# Swapping residues in an antibody against fluorescence recovery protein

The target is fluorescence recovery protein from Alphaproteobacteria: MSSNEIRWSPSEKKVARRAFDAALEVALGKIMAEFKSKVSAMTTPAVMWEIEDYLRQQRRKIDQMFDYRYSQLIVVFAVLIREGYLDESQLSGLSEDKREEISRFLSWHARG

The starting antibody Fv (each chain numbered sequentially, with H: for heavy, L: for light and no prefix for the target): VH: QVQLVQSGAEVKKPGASVKVSCKASGYFFNNSFMNWVRQAPGQGLEWMGEILWLDGRPYYDEKFQGRVTMTRDTSISTAYMELSRLRSDDTAVYYCARASVTYDFSFDYWGQGTTVTVSS VL: DIQMTQSPSFLSASVGDRVTITCRASQSISDYLAWYQQKPEKAPKRLIYKASTLDSGVPSRFSGSGSGTEFTLTISSLQPEDFATYYCQQYYKAPITFGQGTKLEIK

Backbone model:
Amino acid sequence: MSSNEIRWSPSEKKVARRAFDAALEVALGKIMAEFKSKVSAMTTPAVMWEIEDYLRQQRRKIDQMFDYRYSQLIVVFAVLIREGYLDESQLSGLSEDKREEISRFLSWHARG
Amino acid sequence: QVQLVQSGAEVKKPGASVKVSCKASGYFFNNSFMNWVRQAPGQGLEWMGEILWLDGRPYYDEKFQGRVTMTRDTSISTAYMELSRLRSDDTAVYYCARASVTYDFSFDYWGQGTTVTVSS
Amino acid sequence: DIQMTQSPSFLSASVGDRVTITCRASQSISDYLAWYQQKPEKAPKRLIYKASTLDSGVPSRFSGSGSGTEFTLTISSLQPEDFATYYCQQYYKAPITFGQGTKLEIK
């Protein structure tokens, strides 16, 4: 069986969709708040172009990070937790093996 | 089918830098690590570090921290490893290798290797 | 860092022999262990991952076993094309580390 064949039960698919959508809402909310803050602090026209660069970078980050393909979701959820867009408890409905792999990814570079 | 094709052999002097490229053809998923491993003549395999394709965040072995930079360009499906302040004991074959899946970090595809020779 | 020690470092055997290579980890790595075959002048090729899962296209004479700290690669009936150096690799946590290798020569 290839390592690319990750099986997701119907109940797990619901958990995954809910967690993904919630994390996206958090991420977009944080970007919108930062955008509003930057606009409020703007004192020169050059700041407009800095804000444009910020938004382009954030859009690229969102487009790359939020990849809803089941083969990708373990790494996606791990990265979303690391970025602070998702709490590990939101994934409690996933199987133990999936939760363990996300946790192992989160500790991947820790010495222990 | 994934193929990893690396840049050609390099001859460098001590103190120089080298940048090796590794182009992926076929499907290359965001949940992959690109790893760099070197092998000195007659020696075993030595892991140098990895870069997550999803966010471009690298992680380096302590031995190379401060001398190595790993990057990737998703638009041309290419990873790079640059090693600076080269010494004669950096003479080796440098391989790129893909980690297979999200929770299986072993290497399913390897580049053909790039020979880097550092000599005075 | 997790140290990986292979034994033997060198092995000579005849076609048809059963060959066993052992890999020991300095701490438990669960089953996050892979085996690679490397022929002269070639890149390594993965044979086995997750301690015992045979990679696609690898002949069934190759098998792996073990968990925790002790792992074994077995070739049940050695063939001439199996002349190579074999490496184990832990991928339980970074930094990824390899055994020093086992060079297998066919008599």

Structures and binding outcomes here are computed predictions, and none comes from an experiment.

## Round 1: aspartate in place of L:Tyr92

This CDR-L3 swap scores level with the starting design, which remains the running best. The tyrosine's backbone hydrogen bond to target Arg104 disappears, as does the backbone bond between L:Ala94 and Trp108, and aspartate only grazes those target residues. Its negative charge near Arg104 may offset the losses.

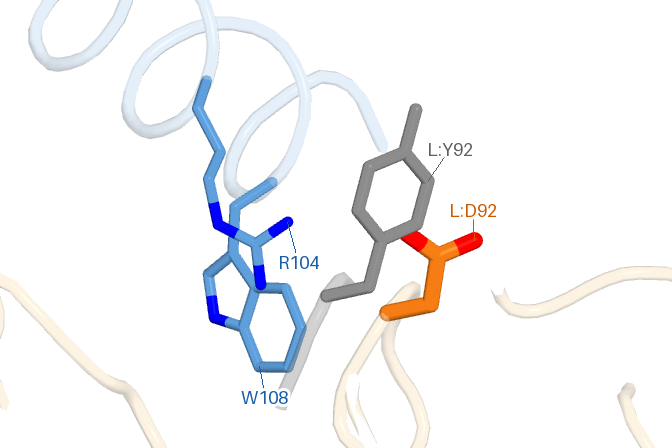
Aspartate (orange) in place of L:Tyr92 (gray), with target Arg104 and Trp108 (blue). In every panel, a dashed line is a polar contact in that particular model; the description keeps to bonds found in a majority of the models.

## Round 2: swaps at H:Asn31, H:Thr102, L:Tyr32 and L:Ala94

Together, tyrosine in place of H:Asn31, isoleucine in place of H:Thr102, tryptophan in place of L:Tyr32 and tyrosine in place of L:Ala94 score far below the running best. The original residues meet the target around Gln72, Val75, Arg104 and Trp108. Every replacement is larger, so crowding is plausible, but the variant cannot be placed reliably and no individual swap can be blamed.

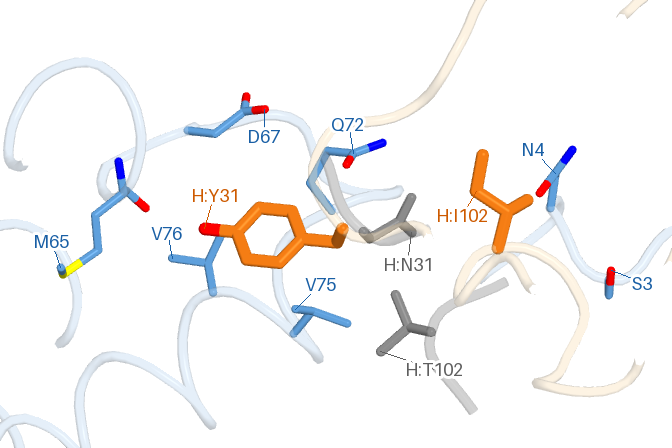
Tyrosine at H:31 and isoleucine at H:102, overlaid on the earlier pose near Asn4, Gln72 and Val75.

## Round 3: serine in place of H:Tyr103

Shrinking this CDR-H3 residue drops the score below the running best. Tyrosine rests against Ile6 and Glu101 and hydrogen-bonds through its backbone to Arg104. Losing the ring's packing may be the cost, though the variant's placement is uncertain.

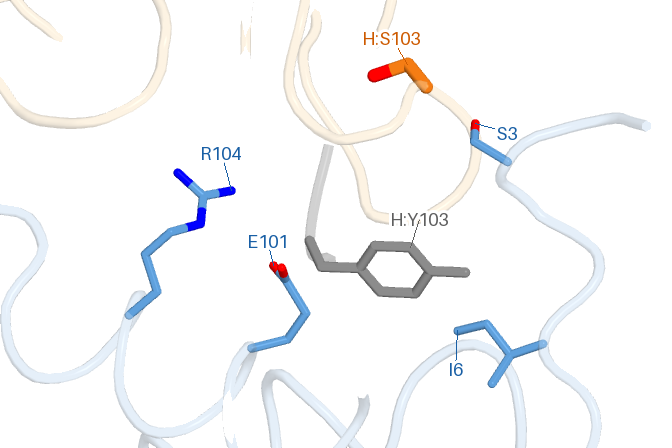
Serine at H:103, overlaid on the earlier pose near Ile6, Glu101 and Arg104.

## Round 4: swaps at H:Ser32, H:Tyr103, H:Asp104 and L:Tyr91

With leucine in place of H:Ser32 and serine in place of H:Tyr103, H:Asp104 and L:Tyr91, the design scores about even with the running best and is not kept. H:Ser103 loses the tyrosine's contacts, while L:Ser91 retains the backbone bond to Arg104. New contacts, from H:Thr74 to Gln64 and from H:Thr102 and L:Tyr49 to Asn4, may compensate for the missing ring.

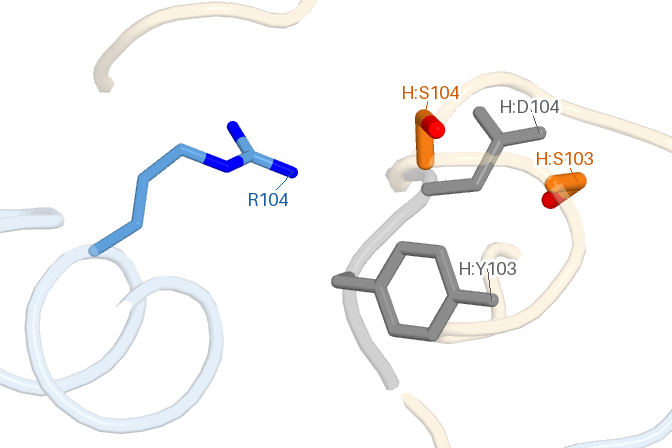
Serines at H:103 and H:104 near Arg104, with the old binder overlaid on the new pose.

## Round 5: methionine in place of H:Leu52

The score hardly moves with this CDR-H2 swap, so leucine stays. Leucine lies against Val75, whereas the more flexible methionine only brushes Val79 and Arg82. Neighboring H:Leu54 and H:Arg57 lose packing, but gains elsewhere, including a hydrogen bond from H:Tyr27 to Arg69, seem to balance that.

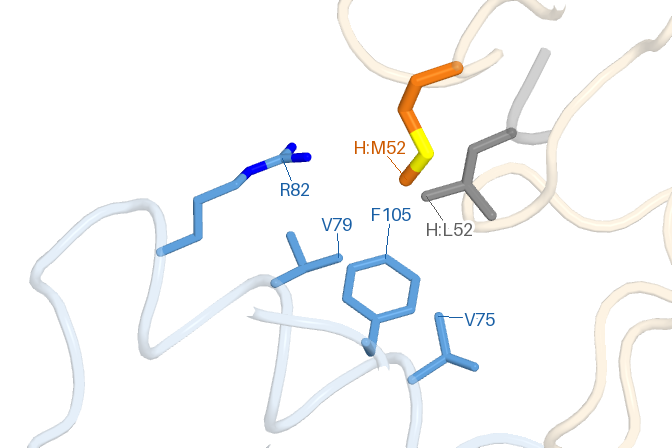
Methionine at H:52, with target Val75, Val79, Arg82 and Phe105.

## Round 6: isoleucine in place of H:Phe105

Isoleucine at this CDR-H3 position scores below the running best. Phenylalanine nestles against the target's Phe105 and Trp108, while isoleucine keeps only Trp108. This aromatic patch appears to suit a broad ring better than a branched hydrophobic chain.

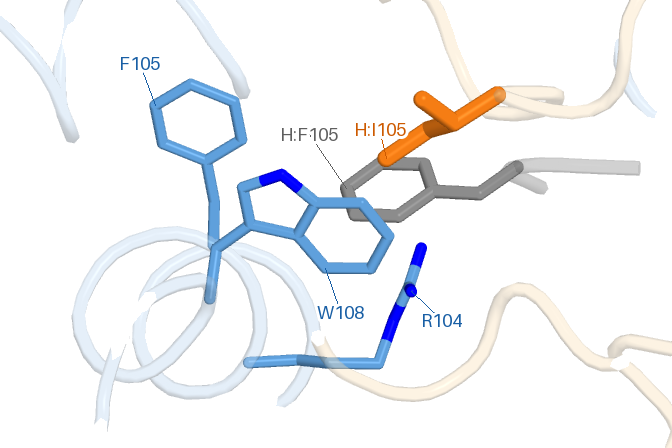
Isoleucine at H:105, with target Arg104, Phe105 and Trp108.

## Round 7: lysine in place of L:Tyr32

With lysine in CDR-L1, the design scores below the running best. Tyrosine hydrogen-bonds to Glu101 and leans on Arg104. Lysine forms a salt bridge with Glu101 but brings its positive charge against Arg104. That repulsion, along with contacts to Trp108 lost by H:Phe105 and L:Ala94, probably outweighs the bridge.

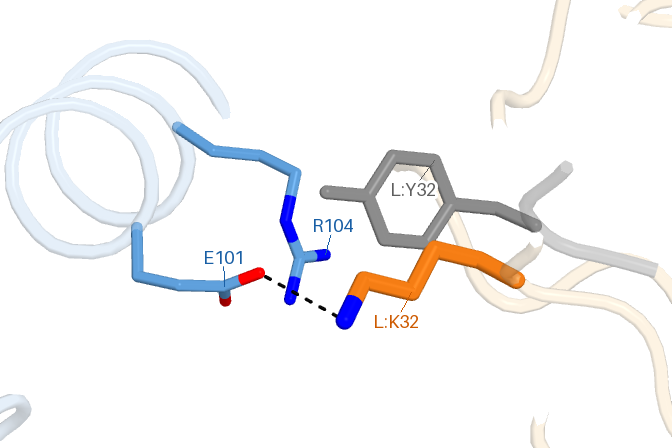
Lysine at L:32, with Glu101 and Arg104.

## Round 8: tyrosine in place of L:Ala94

This CDR-L3 variant scores far below the running best. Alanine fits against Trp108 and His109, bonding backbone to backbone with Trp108, whereas the tyrosine variant has no dependable pose. Such a close approach likely leaves no room for a ring, and this swap could be enough to explain round 2.

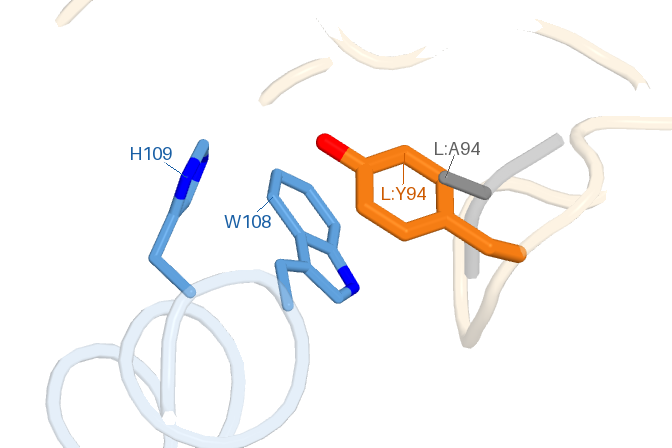
Tyrosine at L:94, with Trp108 and His109.

## Round 9: tryptophan in place of L:Tyr32

On its own, this CDR-L1 swap scores above the running best and is carried forward. The hydrogen bond to Glu101 goes, while packing against Arg104 remains. A larger aromatic face suits arginine's flat, positive tip, which may explain why tryptophan leads tyrosine and lysine trails. Round 2 contains the same swap, showing how a combination can hide a useful change.

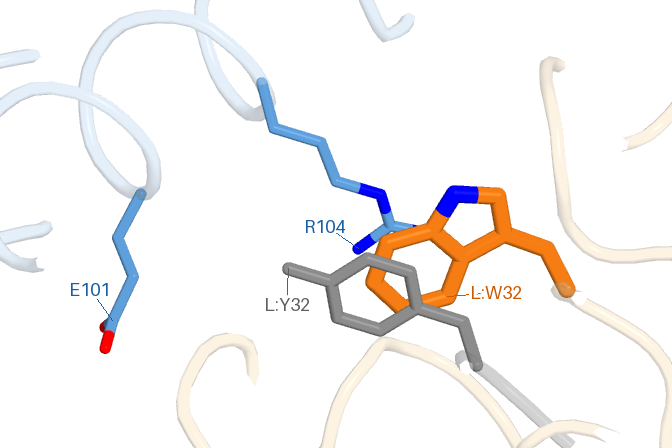
Tryptophan at L:32, with Glu101 and Arg104.

## Round 10: threonine in place of L:Tyr91

Threonine in CDR-L3 lifts the score far above the running best and is kept alongside L:Trp32. Old and new residues make the same backbone hydrogen bond to Arg104, and the distant H:Tyr27 gains packing against Arg69. These contacts do not explain so large a gain, though a smaller side chain might let nearby loops settle better.

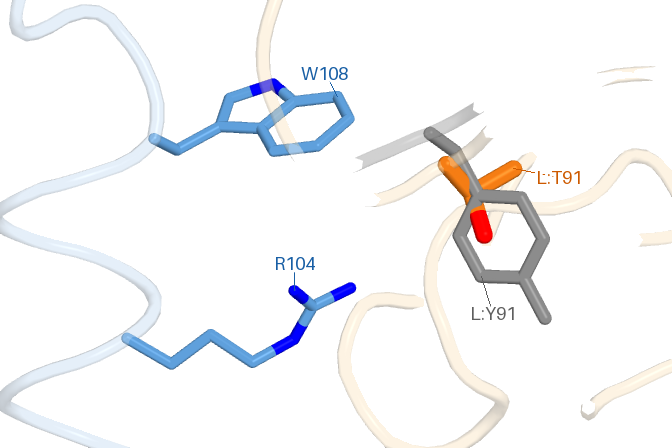
Threonine at L:91, with Arg104 and Trp108.

## Round 11: swaps at H:Asn30, H:Phe33, H:Tyr103 and L:Lys93

This round puts threonine in place of H:Asn30, tyrosine in place of H:Phe33, aspartate in place of H:Tyr103 and asparagine in place of L:Lys93, and scores far below the running best. Beforehand, H:Asn30 bonds to Asp67 and Gln72, H:Phe33 touches target Phe105, Trp108 and His109, and H:Tyr103 meets Asn4. No trustworthy pose emerges afterward, leaving the cause unresolved.

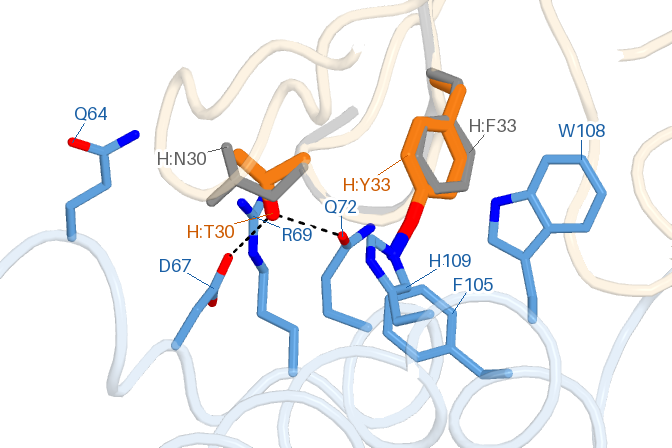
Tyrosine at H:33 and threonine at H:30, with target Asp67, Gln72, Phe105 and Trp108.

## Round 12: swaps at H:Asn30, H:Asn31, H:Asp104 and L:Ser30

Threonine in place of H:Asn30, alanine in place of H:Asn31, glycine in place of H:Asp104 and asparagine in place of L:Ser30 jointly score far below the running best. The antibody shifts, H:Ala31 lacks asparagine's hydrogen bonds to Ser71 and Gln72, H:Phe33 leaves Trp108 and H:Leu54 leaves Met65. New contacts, including a bond from L:Asn30 to Glu100, apparently cannot compensate. Glycine may loosen CDR-H3, but its effect is not isolated.

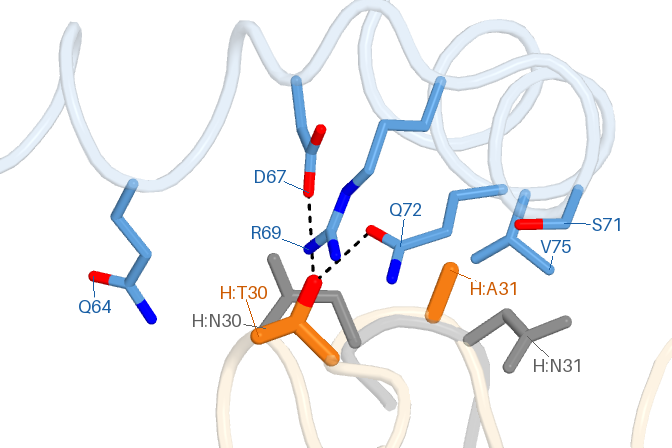
Alanine at H:31 and threonine at H:30, with Asp67, Ser71, Gln72 and Val75.

## Round 13: alanine in place of H:Asn31

Tried alone, this CDR-H1 swap scores on a par with the running best and is not adopted. Alanine gives up the hydrogen bond to Ser71 but preserves the backbone bond to Gln72 and the packing against Gln72 and Val75. The amide side chain therefore looks dispensable, and its loss alone does not account for round 12.

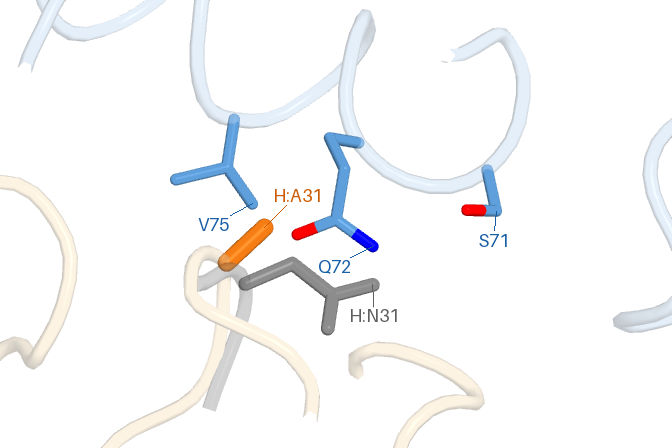
Alanine at H:31, with Ser71, Gln72 and Val75.

## Round 14: swaps at H:Asn30, H:Trp53, H:Arg57 and L:Tyr92

Combining threonine in place of H:Asn30, isoleucine in place of H:Trp53, leucine in place of H:Arg57 and aspartate in place of L:Tyr92 sends the score far below the running best. H:30 loses its hydrogen bond to Asp67, H:57 its salt bridge to Glu83, and L:92 its backbone bond to Arg104. Neither residue at H:53 steadily touches the target. Every variant with H:Thr30 fares poorly, which casts suspicion on it, although it never appears alone.

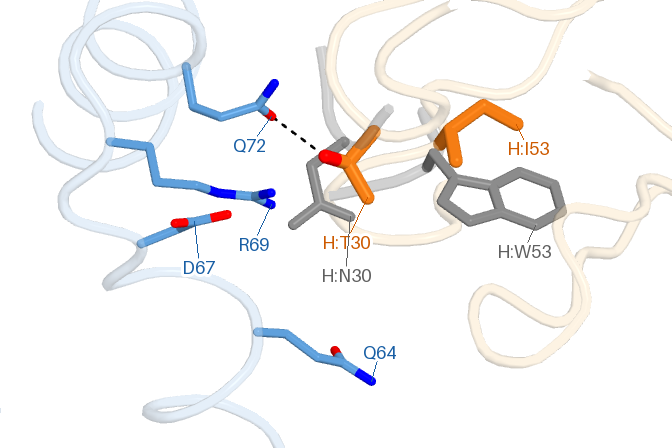
Threonine at H:30 and isoleucine at H:53, with Gln64, Asp67, Arg69 and Gln72.

## Round 15: leucine in place of H:Phe28

This CDR-H1 variant scores much like the running best, which stands. Neither side chain has a lasting target contact, consistent with a tolerant position. Elsewhere, H:Phe105 slips off target Phe105 without evident cost.

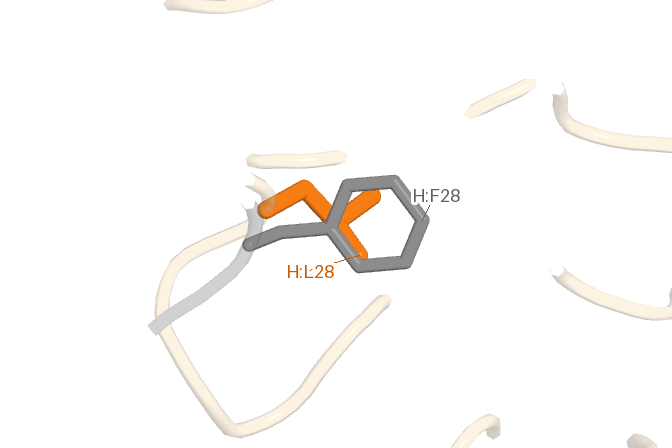
Leucine at H:28, with no target residue near enough to draw.

## Round 16: serine in place of H:Phe105

The score falls far below the running best with serine in this CDR-H3 position. A hydrogen bond to Arg104 replaces the ring's packing against target Arg104, Phe105 and Trp108. Taken with isoleucine's milder loss in an earlier background, this suggests that both hydrophobic bulk and aromatic shape matter.

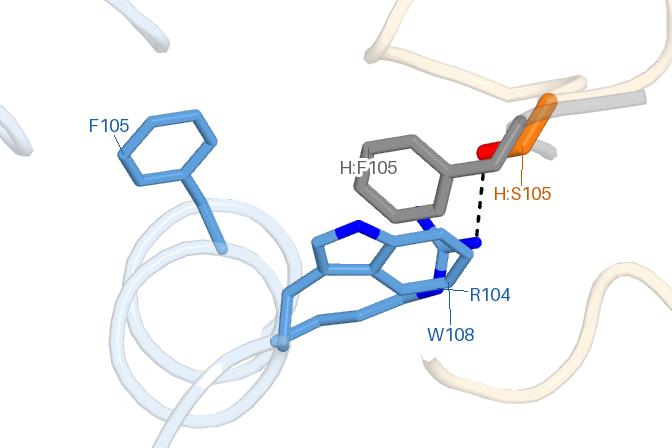
Serine at H:105, with target Arg104, Phe105 and Trp108.

## Round 17: swaps at H:Phe28, H:Asn31, H:Ser32 and H:Ser100

Together, leucine in place of H:Phe28, alanine in place of H:Asn31, tyrosine in place of H:Ser32 and threonine in place of H:Ser100 score above the running best, and all are kept. H:Leu28 now lies against Arg69 and Gln72, which H:Tyr27 and H:Phe29 respectively release. H:Ala31 still holds Gln72 and Val75, H:Thr100 skims Val75, and H:Tyr32 makes no stable contact. Since the first two swaps are neutral individually, the gain presumably comes from the other two or from the combination reshaping CDR-H1.

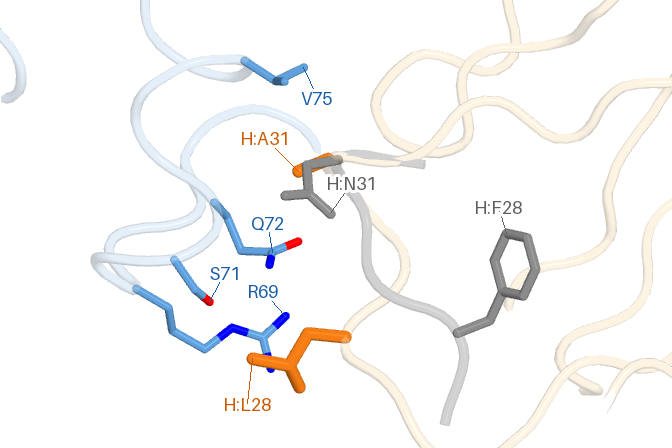
Alanine at H:31 and leucine at H:28, with Arg69, Ser71, Gln72 and Val75.

## Round 18: swaps at H:Arg57, L:Thr91, L:Lys93 and L:Ala94

With aspartate in place of H:Arg57, glutamate in place of L:Thr91 and methionine in place of L:Lys93 and L:Ala94, the design scores far below the running best. Previously H:Arg57 sits near Arg82, while the CDR-L3 residues meet Arg104, Trp108 and His109. The variant cannot be positioned with confidence. Bulk at L:94 is a plausible cause, as in round 8, but the charge changes may contribute.

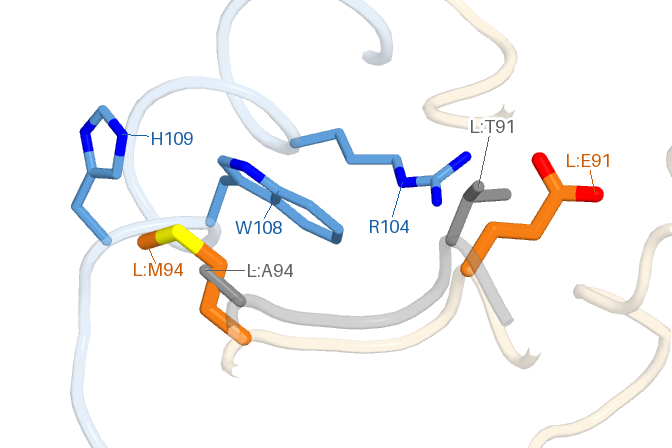
Methionine at L:94 and glutamate at L:91, with Arg104, Trp108 and His109.

## The resulting design

The overall best comes from round 17 and scores far above the start: VH: QVQLVQSGAEVKKPGASVKVSCKASGYLFNAYFMNWVRQAPGQGLEWMGEILWLDGRPYYDEKFQGRVTMTRDTSISTAYMELSRLRSDDTAVYYCARATVTYDFSFDYWGQGTTVTVSS VL: DIQMTQSPSFLSASVGDRVTITCRASQSISDWLAWYQQKPEKAPKRLIYKASTLDSGVPSRFSGSGSGTEFTLTISSLQPEDFATYYCQQTYKAPITFGQGTKLEIK

It carries L:Trp32, L:Thr91, H:Leu28, H:Ala31, H:Tyr32 and H:Thr100, and its interface is predicted with confidence.

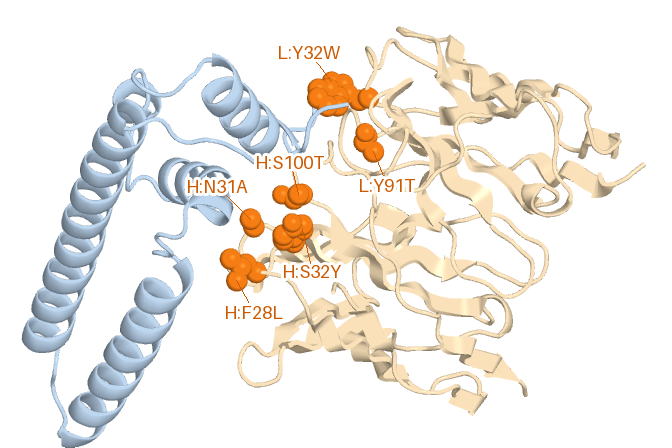
The whole final complex, with the target pale blue, the binder pale orange and the changed side chains as orange spheres.

## What this target wants from a binder

Along the target helix bearing Arg104, Phe105 and Trp108, the predictions favor aromatic packing beside compact CDR-L3 residues. That means phenylalanine at H:105, tryptophan at L:32, threonine at L:91 and alanine at L:94, the last two hydrogen-bonding through their backbones. H:Phe33 packs against this patch and H:Glu50 bonds to Trp108 and His109, though neither is tested alone.

Around Gln72 and Val75, the favored design keeps polar H:Asn30 for hydrogen bonding, with H:Leu28, H:Ala31, H:Leu52 and H:Leu54 providing nonpolar packing. H:Asp55 adds a salt bridge to Arg82. The heavy-chain swaps are supported only as a set.

The predictions disfavor bulk at L:94, a positive charge at L:32 and removing the ring at H:105, or at H:103 without compensating changes. At L:32 and H:105, they favor keeping an aromatic surface over trading it for a salt bridge or hydrogen bond.